Student: The binder covers a largely helical patch, with neighbouring loops and strands, on an ArsR family transcriptional regulator.

The target's sequence is: MKQSHHLYKAALFRALGHPLRLAILDSLRDGEKTVTQLQDLTGGEQAGISQHLKVLRHQHLVTSRRQGTLTYYRTEDAAVYLFLDLGRQVYENQLQRQREQLDHLQSES

The starting antibody Fv is: VH: QVQLVQSGAEVKKPGASVKVSCKAFGYTFTDYNMHWVRQAPGQGLEWVGWIIPYTGITRYAQKFQGRVTMTRDTSISTAYMELSRLRSDDTAVYYCARPAKGFVGEYTSWGQGTMVTVSS VL: DIQMTQSPSSVSASVGDRVTIACQASQYISDDLNWYQQRPGKAPQLLIYKASNLKSGVPSRFSGSGSGTDFTLTINSLQPEDFATYYCQQGFESPLTFGGGTKLEIK

Predicted starting complex, target first:
Amino acid sequence: MKQSHHLYKAALFRALGHPLRLAILDSLRDGEKTVTQLQDLTGGEQAGISQHLKVLRHQHLVTSRRQGTLTYYRTEDAAVYLFLDLGRQVYENQLQRQREQLDHLQSES
Amino acid sequence: QVQLVQSGAEVKKPGASVKVSCKAFGYTFTDYNMHWVRQAPGQGLEWVGWIIPYTGITRYAQKFQGRVTMTRDTSISTAYMELSRLRSDDTAVYYCARPAKGFVGEYTSWGQGTMVTVSS
Amino acid sequence: DIQMTQSPSSVSASVGDRVTIACQASQYISDDLNWYQQRPGKAPQLLIYKASNLKSGVPSRFSGSGSGTDFTLTINSLQPEDFATYYCQQGFESPLTFGGGTKLEIK
Repeated sequence: MKQSHHLYKAALFRALGHPLRLAILDSLRDGEKTVTQLQDLTGGEQAGISQHLKVLRHQHLVTSRRQGTLTYYRTEDAAVYLFLDLGRQVYENQLQRQREQLDHLQSES
Repeated sequence: QVQLVQSGAEVKKPGASVKVSCKAFGYTFTDYNMHWVRQAPGQGLEWVGWIIPYTGITRYAQKFQGRVTMTRDTSISTAYMELSRLRSDDTAVYYCARPAKGFVGEYTSWGQGTMVTVSS
Repeated sequence: DIQMTQSPSSVSASVGDRVTIACQASQYISDDLNWYQQRPGKAPQLLIYKASNLKSGVPSRFSGSGSGTDFTLTINSLQPEDFATYYCQQGFESPLTFGGGTKLEIK
């Protein structure tokens, strides 16, 4: 395996390693959005969202098209959602474990 | 099944404040944005603003900027809207409404509404 | 701000009639147009999203069309339970805005 594969994975995980970038990707599950729509969905400011979209585009996670004066963004490869879904599952497993620990403590009192 | 349950009707005098609550059931509260929409008697629908429960970030319609505050308590899955310096034309039914995930304003669930009456 | 102009403001029709309600946006909103039904004393309910998609559970006699600035809600074969007020709403950008409403009265 060429070491470029590990470099790519590291860059990919760094691109995903930001709450607003994850929120942007989740907002794109149902189709393309403008920056203004991404602001309304994520609460991010326009300049911040535009900067994060550049990071995502650099990693080929999103792409864009123009229609008139509007620029629409969409996910370039839907495989990215496998990472987001797995991360959500890990989070939910941790919450379930915490609930079970709380229930155990309550039953011992 | 998704349900939004709002606090009861309020009668207020001009200049007072009101705080309406909206408790969410049947879904993960922090996964969806929450909007507030009002309707004066016999009138149409007017968007007040939104809150993102995960972050607490808000956006308000300009006419309410400086008078409305939206908050939430994620531990009890409840959103709040507070409107200050009330006027008689603030008399309305106030709704919380939840958009579908990934959609800006497709309100798939609505609270039952809270009547706020402002009279001297 | 995007202004939504809805027409007519009211309509009187009989059971079985076809009713058409128009909604015009003051600027381009793509297909980000929603339709709501509000029965007296109740909260609004979503009927149609993204101009033409029926929400689950909405009868097929309801349909929506349009894109850009001009949109239409059509009710085929009007039923007694369709007595209500109908609102269009743009979901394109904040501030989210609604049409003025169309009150549908059953003769």

How do they meet?

Tutor: The structures and every shift in binding are computed, with nothing measured. Numbering runs sequentially along each chain; H: and L: mark the binder's heavy and light chains, and unprefixed residues are the target's. Asp40, on a target helix, is surrounded by H:Asn33, H:Trp50, H:Arg59, H:Val104 and L:Ser94. Each mutant is built on and compared with the incumbent, the best design so far.

Student: How's binding affected by H:I52N?

Tutor: Hardly at all, by prediction. In CDR-H2, isoleucine rests against Thr42, whereas asparagine hydrogen-bonds to the Gly43 backbone. The pose shifts and L:Tyr28 loses its hydrogen bond to Gln67, so gains and losses may cancel. The start remains the incumbent.

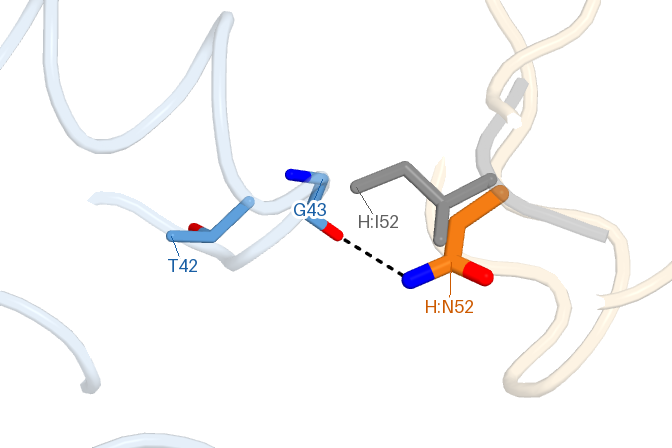
H:I52N with Thr42 and Gly43, the old binder overlaid on the new pose: old side chain gray, new one orange, target residues blue. Throughout, dashed lines are the polar contacts of just the one model drawn; the text follows the consensus of the predictions, so the two can differ.

Student: Does binding survive H:D31G/H:F103Y intact?

Tutor: Yes, it is predicted to be about the same, and neither edit is kept. Glycine removes a CDR-H1 salt bridge to Arg88, while tyrosine in CDR-H3 lies against Asp30 as phenylalanine does. That bridge seems dispensable, at least in this pairing.

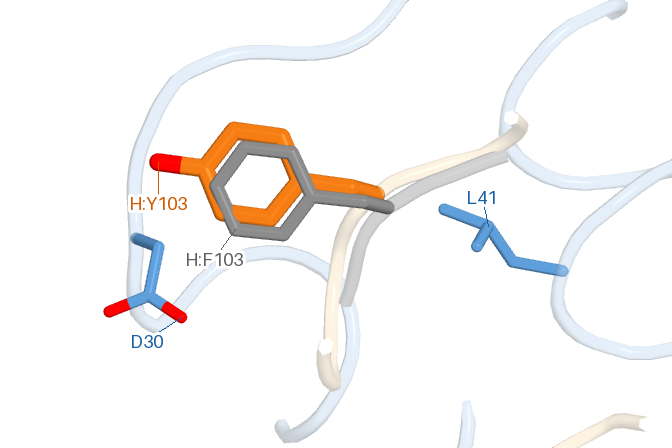
H:F103Y with Asp30 and Leu41.

Student: Tell me whether H:R59S improves affinity.

Tutor: No, predicted affinity drops sharply. The CDR-H2 arginine forms a salt bridge with Asp40. Serine has neither the charge nor the reach, which may be why this mutant cannot be placed reliably on the target.

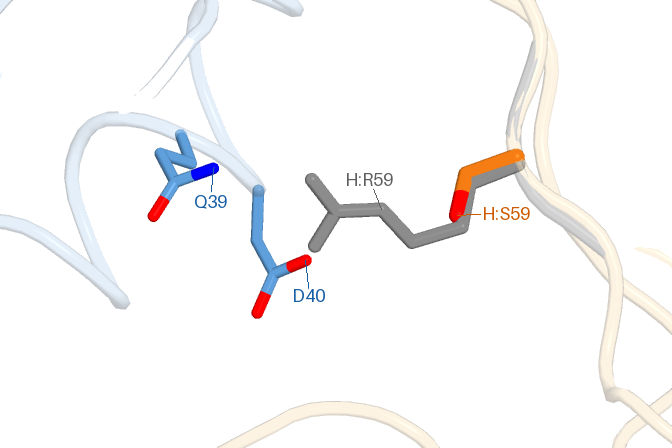
H:R59S overlaid on the earlier pose, with Gln39 and Asp40.

Student: What does H:F103T do to binding?

Tutor: It greatly improves predicted binding, and this mutant becomes the incumbent. Phenylalanine presses against Asp30, while threonine only grazes Leu41. No new bond explains the gain. Perhaps a bulky ring, whether phenylalanine or tyrosine, is costly beside a carboxylate that prefers water.

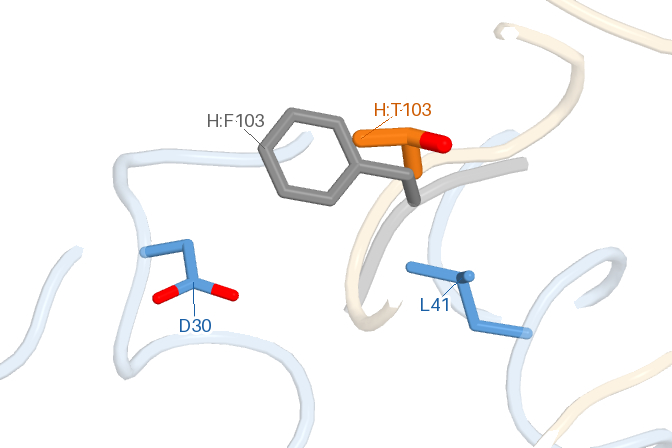
H:F103T with Asp30 and Leu41.

Student: Does binding hold up under H:V104Q/L:Y28V?

Tutor: No, it is predicted to weaken severely. The CDR-H3 valine nestles against Gln37, Asp40 and Leu41, and the CDR-L1 tyrosine against Gln67 and Leu70. The mutant has no trustworthy pose. A longer, polar glutamine or the missing ring could each spoil the fit.

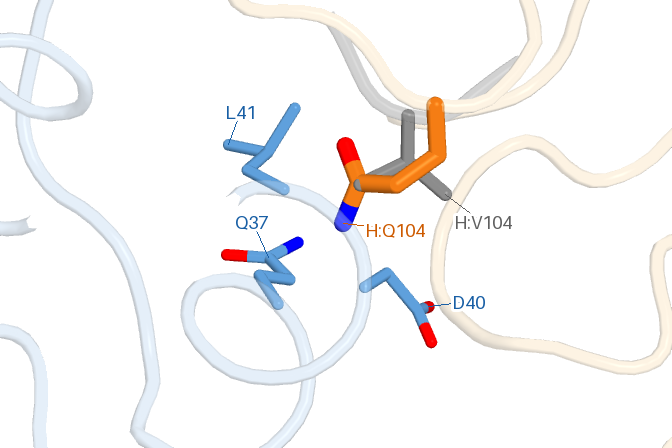
H:V104Q with Gln37, Asp40 and Leu41.

Student: Does L:D32N/L:S94K raise affinity?

Tutor: No, computed affinity falls steeply. In the incumbent, L:Asp32 hydrogen-bonds to Gln37, and L:Ser94 in CDR-L3 holds Asp40 through both backbone and hydroxyl. The mutant's placement is uncertain. Lysine may be too long despite its complementary charge, though the two edits cannot be separated.

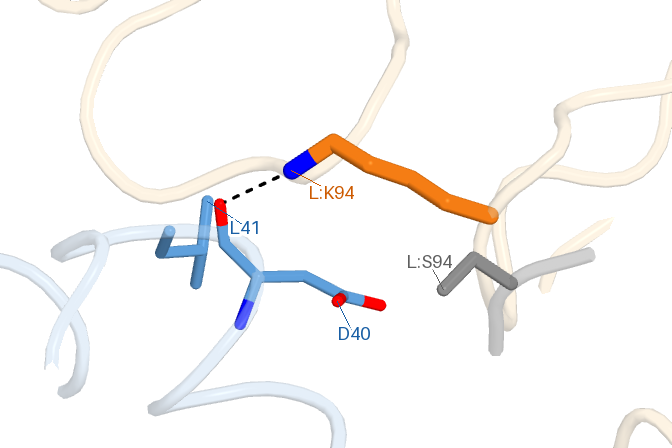
L:S94K with Asp40 and Leu41.

Student: How does binding respond to L:F92L/L:E93N?

Tutor: It scarcely moves in the prediction, so the incumbent stays. In CDR-L3, leucine keeps phenylalanine's packing against Gln37 and Leu70 but loses the backbone hydrogen bond to Gln37. Asparagine only brushes Thr36, where glutamate packs. A new hydrogen bond from L:Ser30 to Tyr72 may compensate.

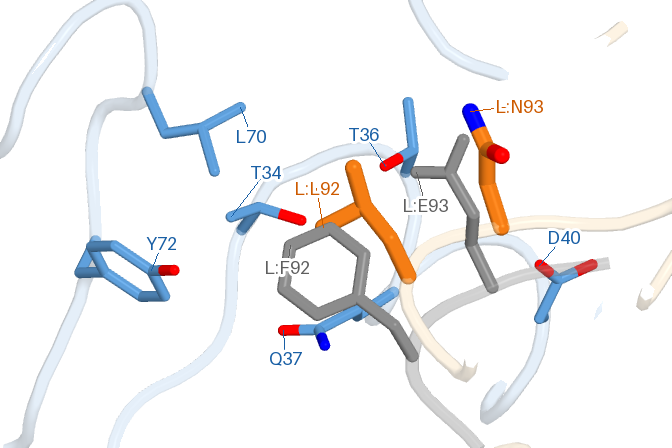
L:F92L/L:E93N with Thr36, Gln37, Asp40, Leu70 and Tyr72.

Student: Does binding come through H:I57K/L:D32E intact?

Tutor: Yes, and it is predicted to improve, so both edits carry forward. Lysine in CDR-H2 sits against Gly43 as isoleucine does, while glutamate in CDR-L1 gives up aspartate's hydrogen bond and only skims Gln37. These contacts don't explain the gain, and neither edit can take sole credit.

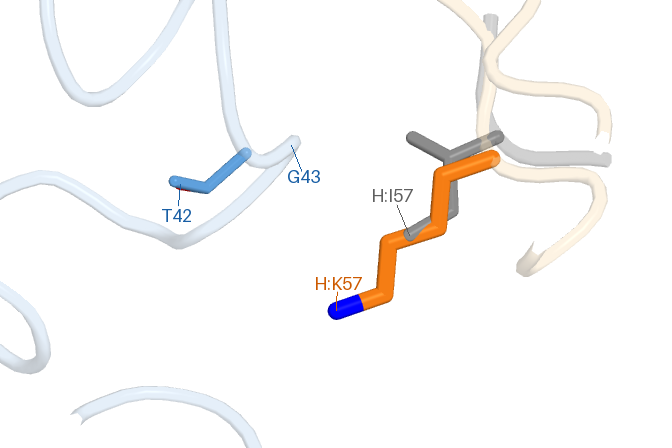
H:I57K with Thr42 and Gly43.

Student: Tell me whether affinity rises with H:R59V/L:E32T.

Tutor: No, modelled affinity is far lower. Neither new residue keeps a stable contact. The salt bridge to Asp40 goes, along with the bonds from H:Trp50 to Asp40, H:Asn33 to Leu41 and H:Asp31 to Arg88. Given H:R59S, losing arginine is probably enough to explain it.

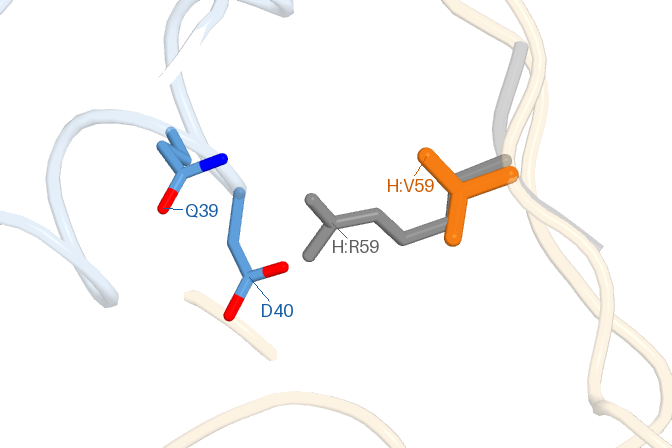
H:R59V with Gln39 and Asp40.

Student: How's binding affected by H:G102A?

Tutor: It isn't, really, as predicted, and the incumbent keeps glycine. This CDR-H3 position hydrogen-bonds to Lys33 through its backbone, which alanine can do too. The added methyl meets Ser27 without evident benefit.

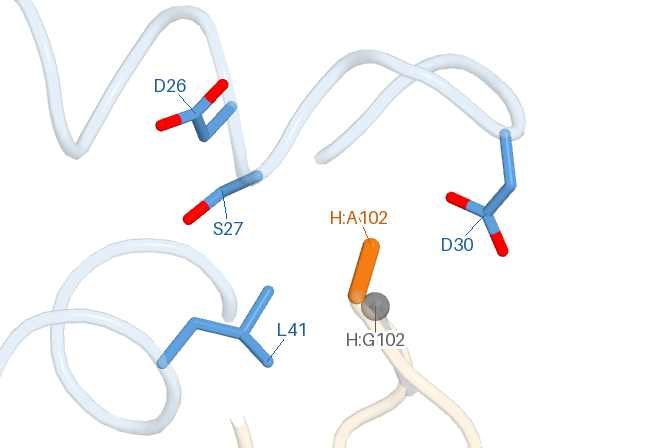
H:G102A with Asp26, Ser27, Asp30 and Leu41.

Student: Does binding survive H:I52S/H:V104G intact?

Tutor: No, it is expected to weaken greatly, and no convincing pose emerges. Both edits strip away nonpolar bulk, from beside Thr42 and from the patch formed by Gln37, Asp40 and Leu41. Glycine may also loosen CDR-H3, but either edit could contribute.

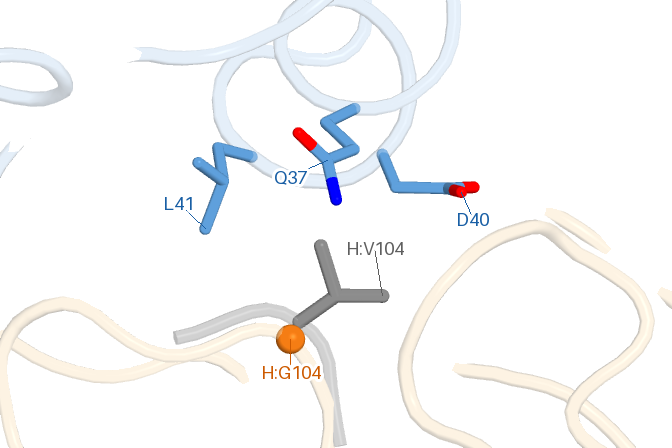
H:V104G overlaid on the earlier pose, with Gln37, Asp40 and Leu41.

Student: Is affinity improved by L:S94Y?

Tutor: No, predicted affinity plunges. Serine anchors Asp40 with hydrogen bonds, whereas the tyrosine mutant finds no dependable placement. Tyrosine has a hydroxyl too, but at the end of a large ring that probably cannot fit here.

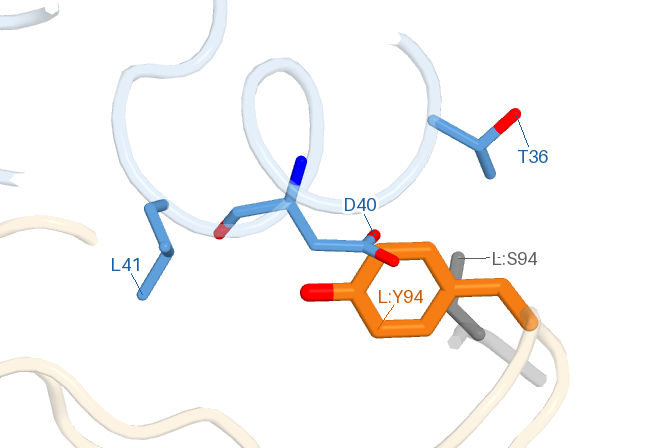
L:S94Y overlaid on the earlier pose, with Thr36, Asp40 and Leu41.

Student: What is the effect of H:I52T on binding?

Tutor: Negative, by prediction. Isoleucine's packing against Thr42 dwindles to glancing contact with Thr42 and Gly43. Threonine seems to surrender that packing without gaining the backbone hydrogen bond that asparagine makes here.

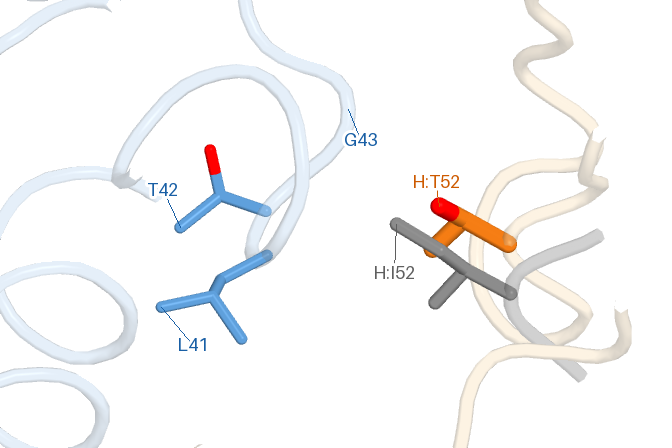
H:I52T with Leu41, Thr42 and Gly43.

Student: Does binding withstand H:R59Y?

Tutor: No, computed binding is much weaker. Tyrosine makes no lasting contact in place of the salt bridge. H:Trp50 also loses its hydrogen bond to Asp40, and H:Asn33 its bond to the Leu41 backbone. Bulk apparently cannot replace arginine's charge, which may also steady its neighbours on the target.

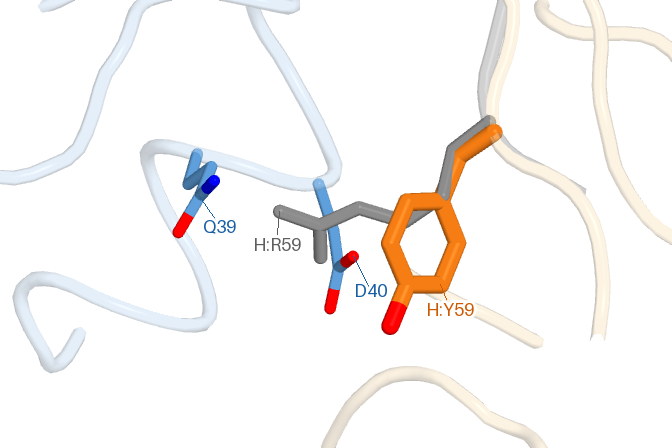
H:R59Y with Gln39 and Asp40.

Student: Tell me whether L:S30K/L:F92N improves affinity.

Tutor: Yes, predicted affinity improves, making this the incumbent. Where serine in CDR-L1 hardly reaches Tyr72, lysine lies against it and forms a salt bridge with the target's Glu32. Asparagine trades phenylalanine's packing for a side-chain hydrogen bond to Gln37, keeping the backbone one. L:Tyr28 also meets Tyr72, while H:Asn33 lets go of the Asp40 backbone. Either new polar pairing, or both, could account for the gain.

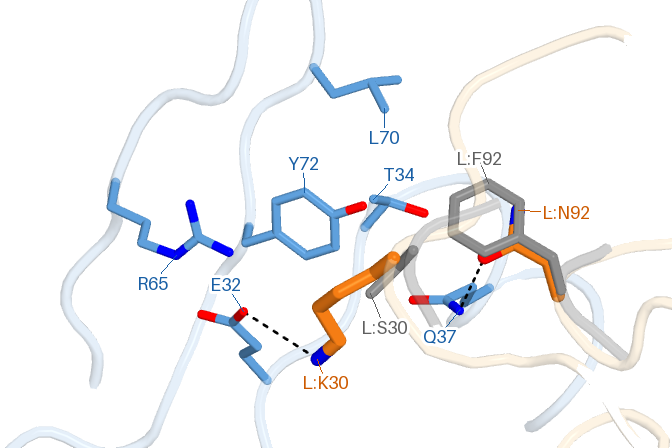
L:S30K/L:F92N with the target's Glu32, Gln37, Leu70 and Tyr72.

Student: How does L:S94N affect binding?

Tutor: Very negatively, the prediction says. Asparagine still hydrogen-bonds to Asp40, but serine's backbone bond is gone. Nearby, L:Asn92 loses its bonds to Gln37 and L:Glu93 leaves Thr36. The larger side chain appears to displace CDR-L3, and new contacts, including one from the L:Gly91 backbone to Gln37, don't make up for it.

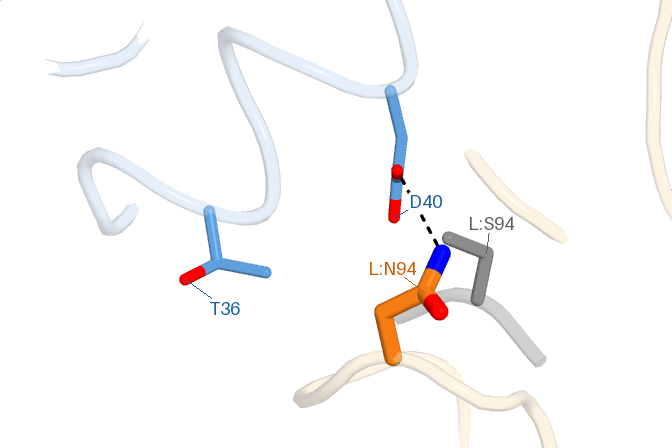
L:S94N with Thr36 and Asp40.

Student: Does binding stay intact with H:V104K?

Tutor: No, it is predicted to weaken drastically, with no reliable pose. Valine fits compactly against Gln37, Asp40 and Leu41. Lysine probably crowds that site and buries a charge, even with an acidic residue close by.

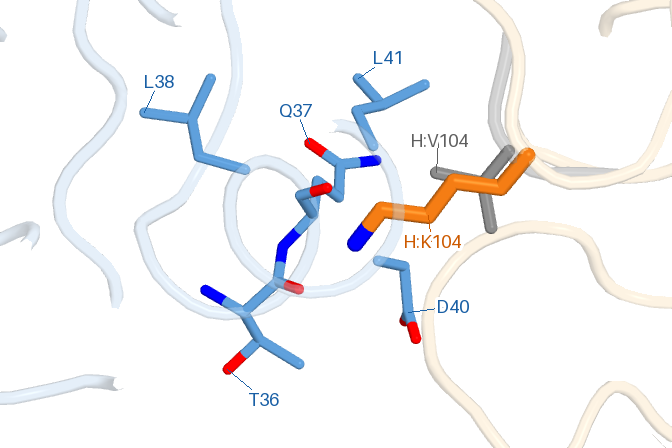
H:V104K overlaid on the earlier pose, with Gln37, Asp40 and Leu41.

Student: Which design ranks highest overall?

Tutor: The one carrying H:I57K/H:F103T/L:S30K/L:D32E/L:F92N. It is predicted to bind far better than the start, and its interface is modelled with confidence.

Its sequence is: VH: QVQLVQSGAEVKKPGASVKVSCKAFGYTFTDYNMHWVRQAPGQGLEWVGWIIPYTGKTRYAQKFQGRVTMTRDTSISTAYMELSRLRSDDTAVYYCARPAKGTVGEYTSWGQGTMVTVSS VL: DIQMTQSPSSVSASVGDRVTIACQASQYIKDELNWYQQRPGKAPQLLIYKASNLKSGVPSRFSGSGSGTDFTLTINSLQPEDFATYYCQQGNESPLTFGGGTKLEIK

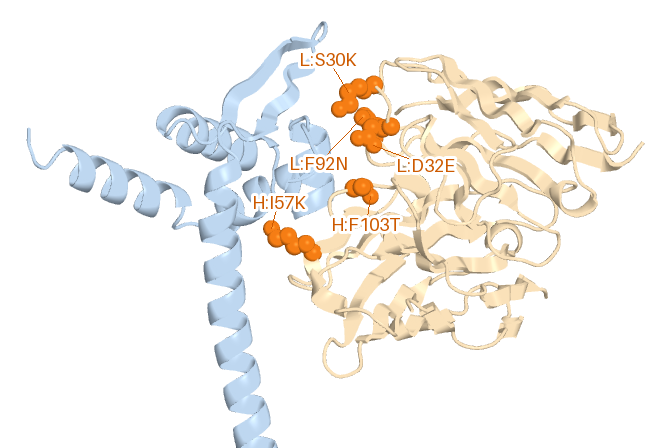
The whole final complex, target pale blue and binder pale orange, with side chains that differ from the start as orange spheres.

Student: What does this target want from a binder?

Tutor: The predictions favor a close fit around Asp40: H:Arg59 for the salt bridge, small L:Ser94 for backbone and hydroxyl hydrogen bonds, and compact, nonpolar H:Val104 for packing. Every mutant that alters one of these fares far worse. H:Trp50 and H:Asn33 add hydrogen bonds there, though neither is varied. Nearby, H:52 does better with isoleucine's packing or asparagine's hydrogen bond than with threonine.

The room for improvement lies around that core. The clearest preference is threonine over an aromatic ring at H:103. L:Lys30 facing the target's Glu32 and L:Asn92 facing Gln37 are favored as a pair, as are H:Lys57 and L:Glu32, for less evident reasons. The predictions argue against removing the charge at H:59, enlarging L:94, or putting a long polar side chain at H:104, even one whose charge looks right for Asp40.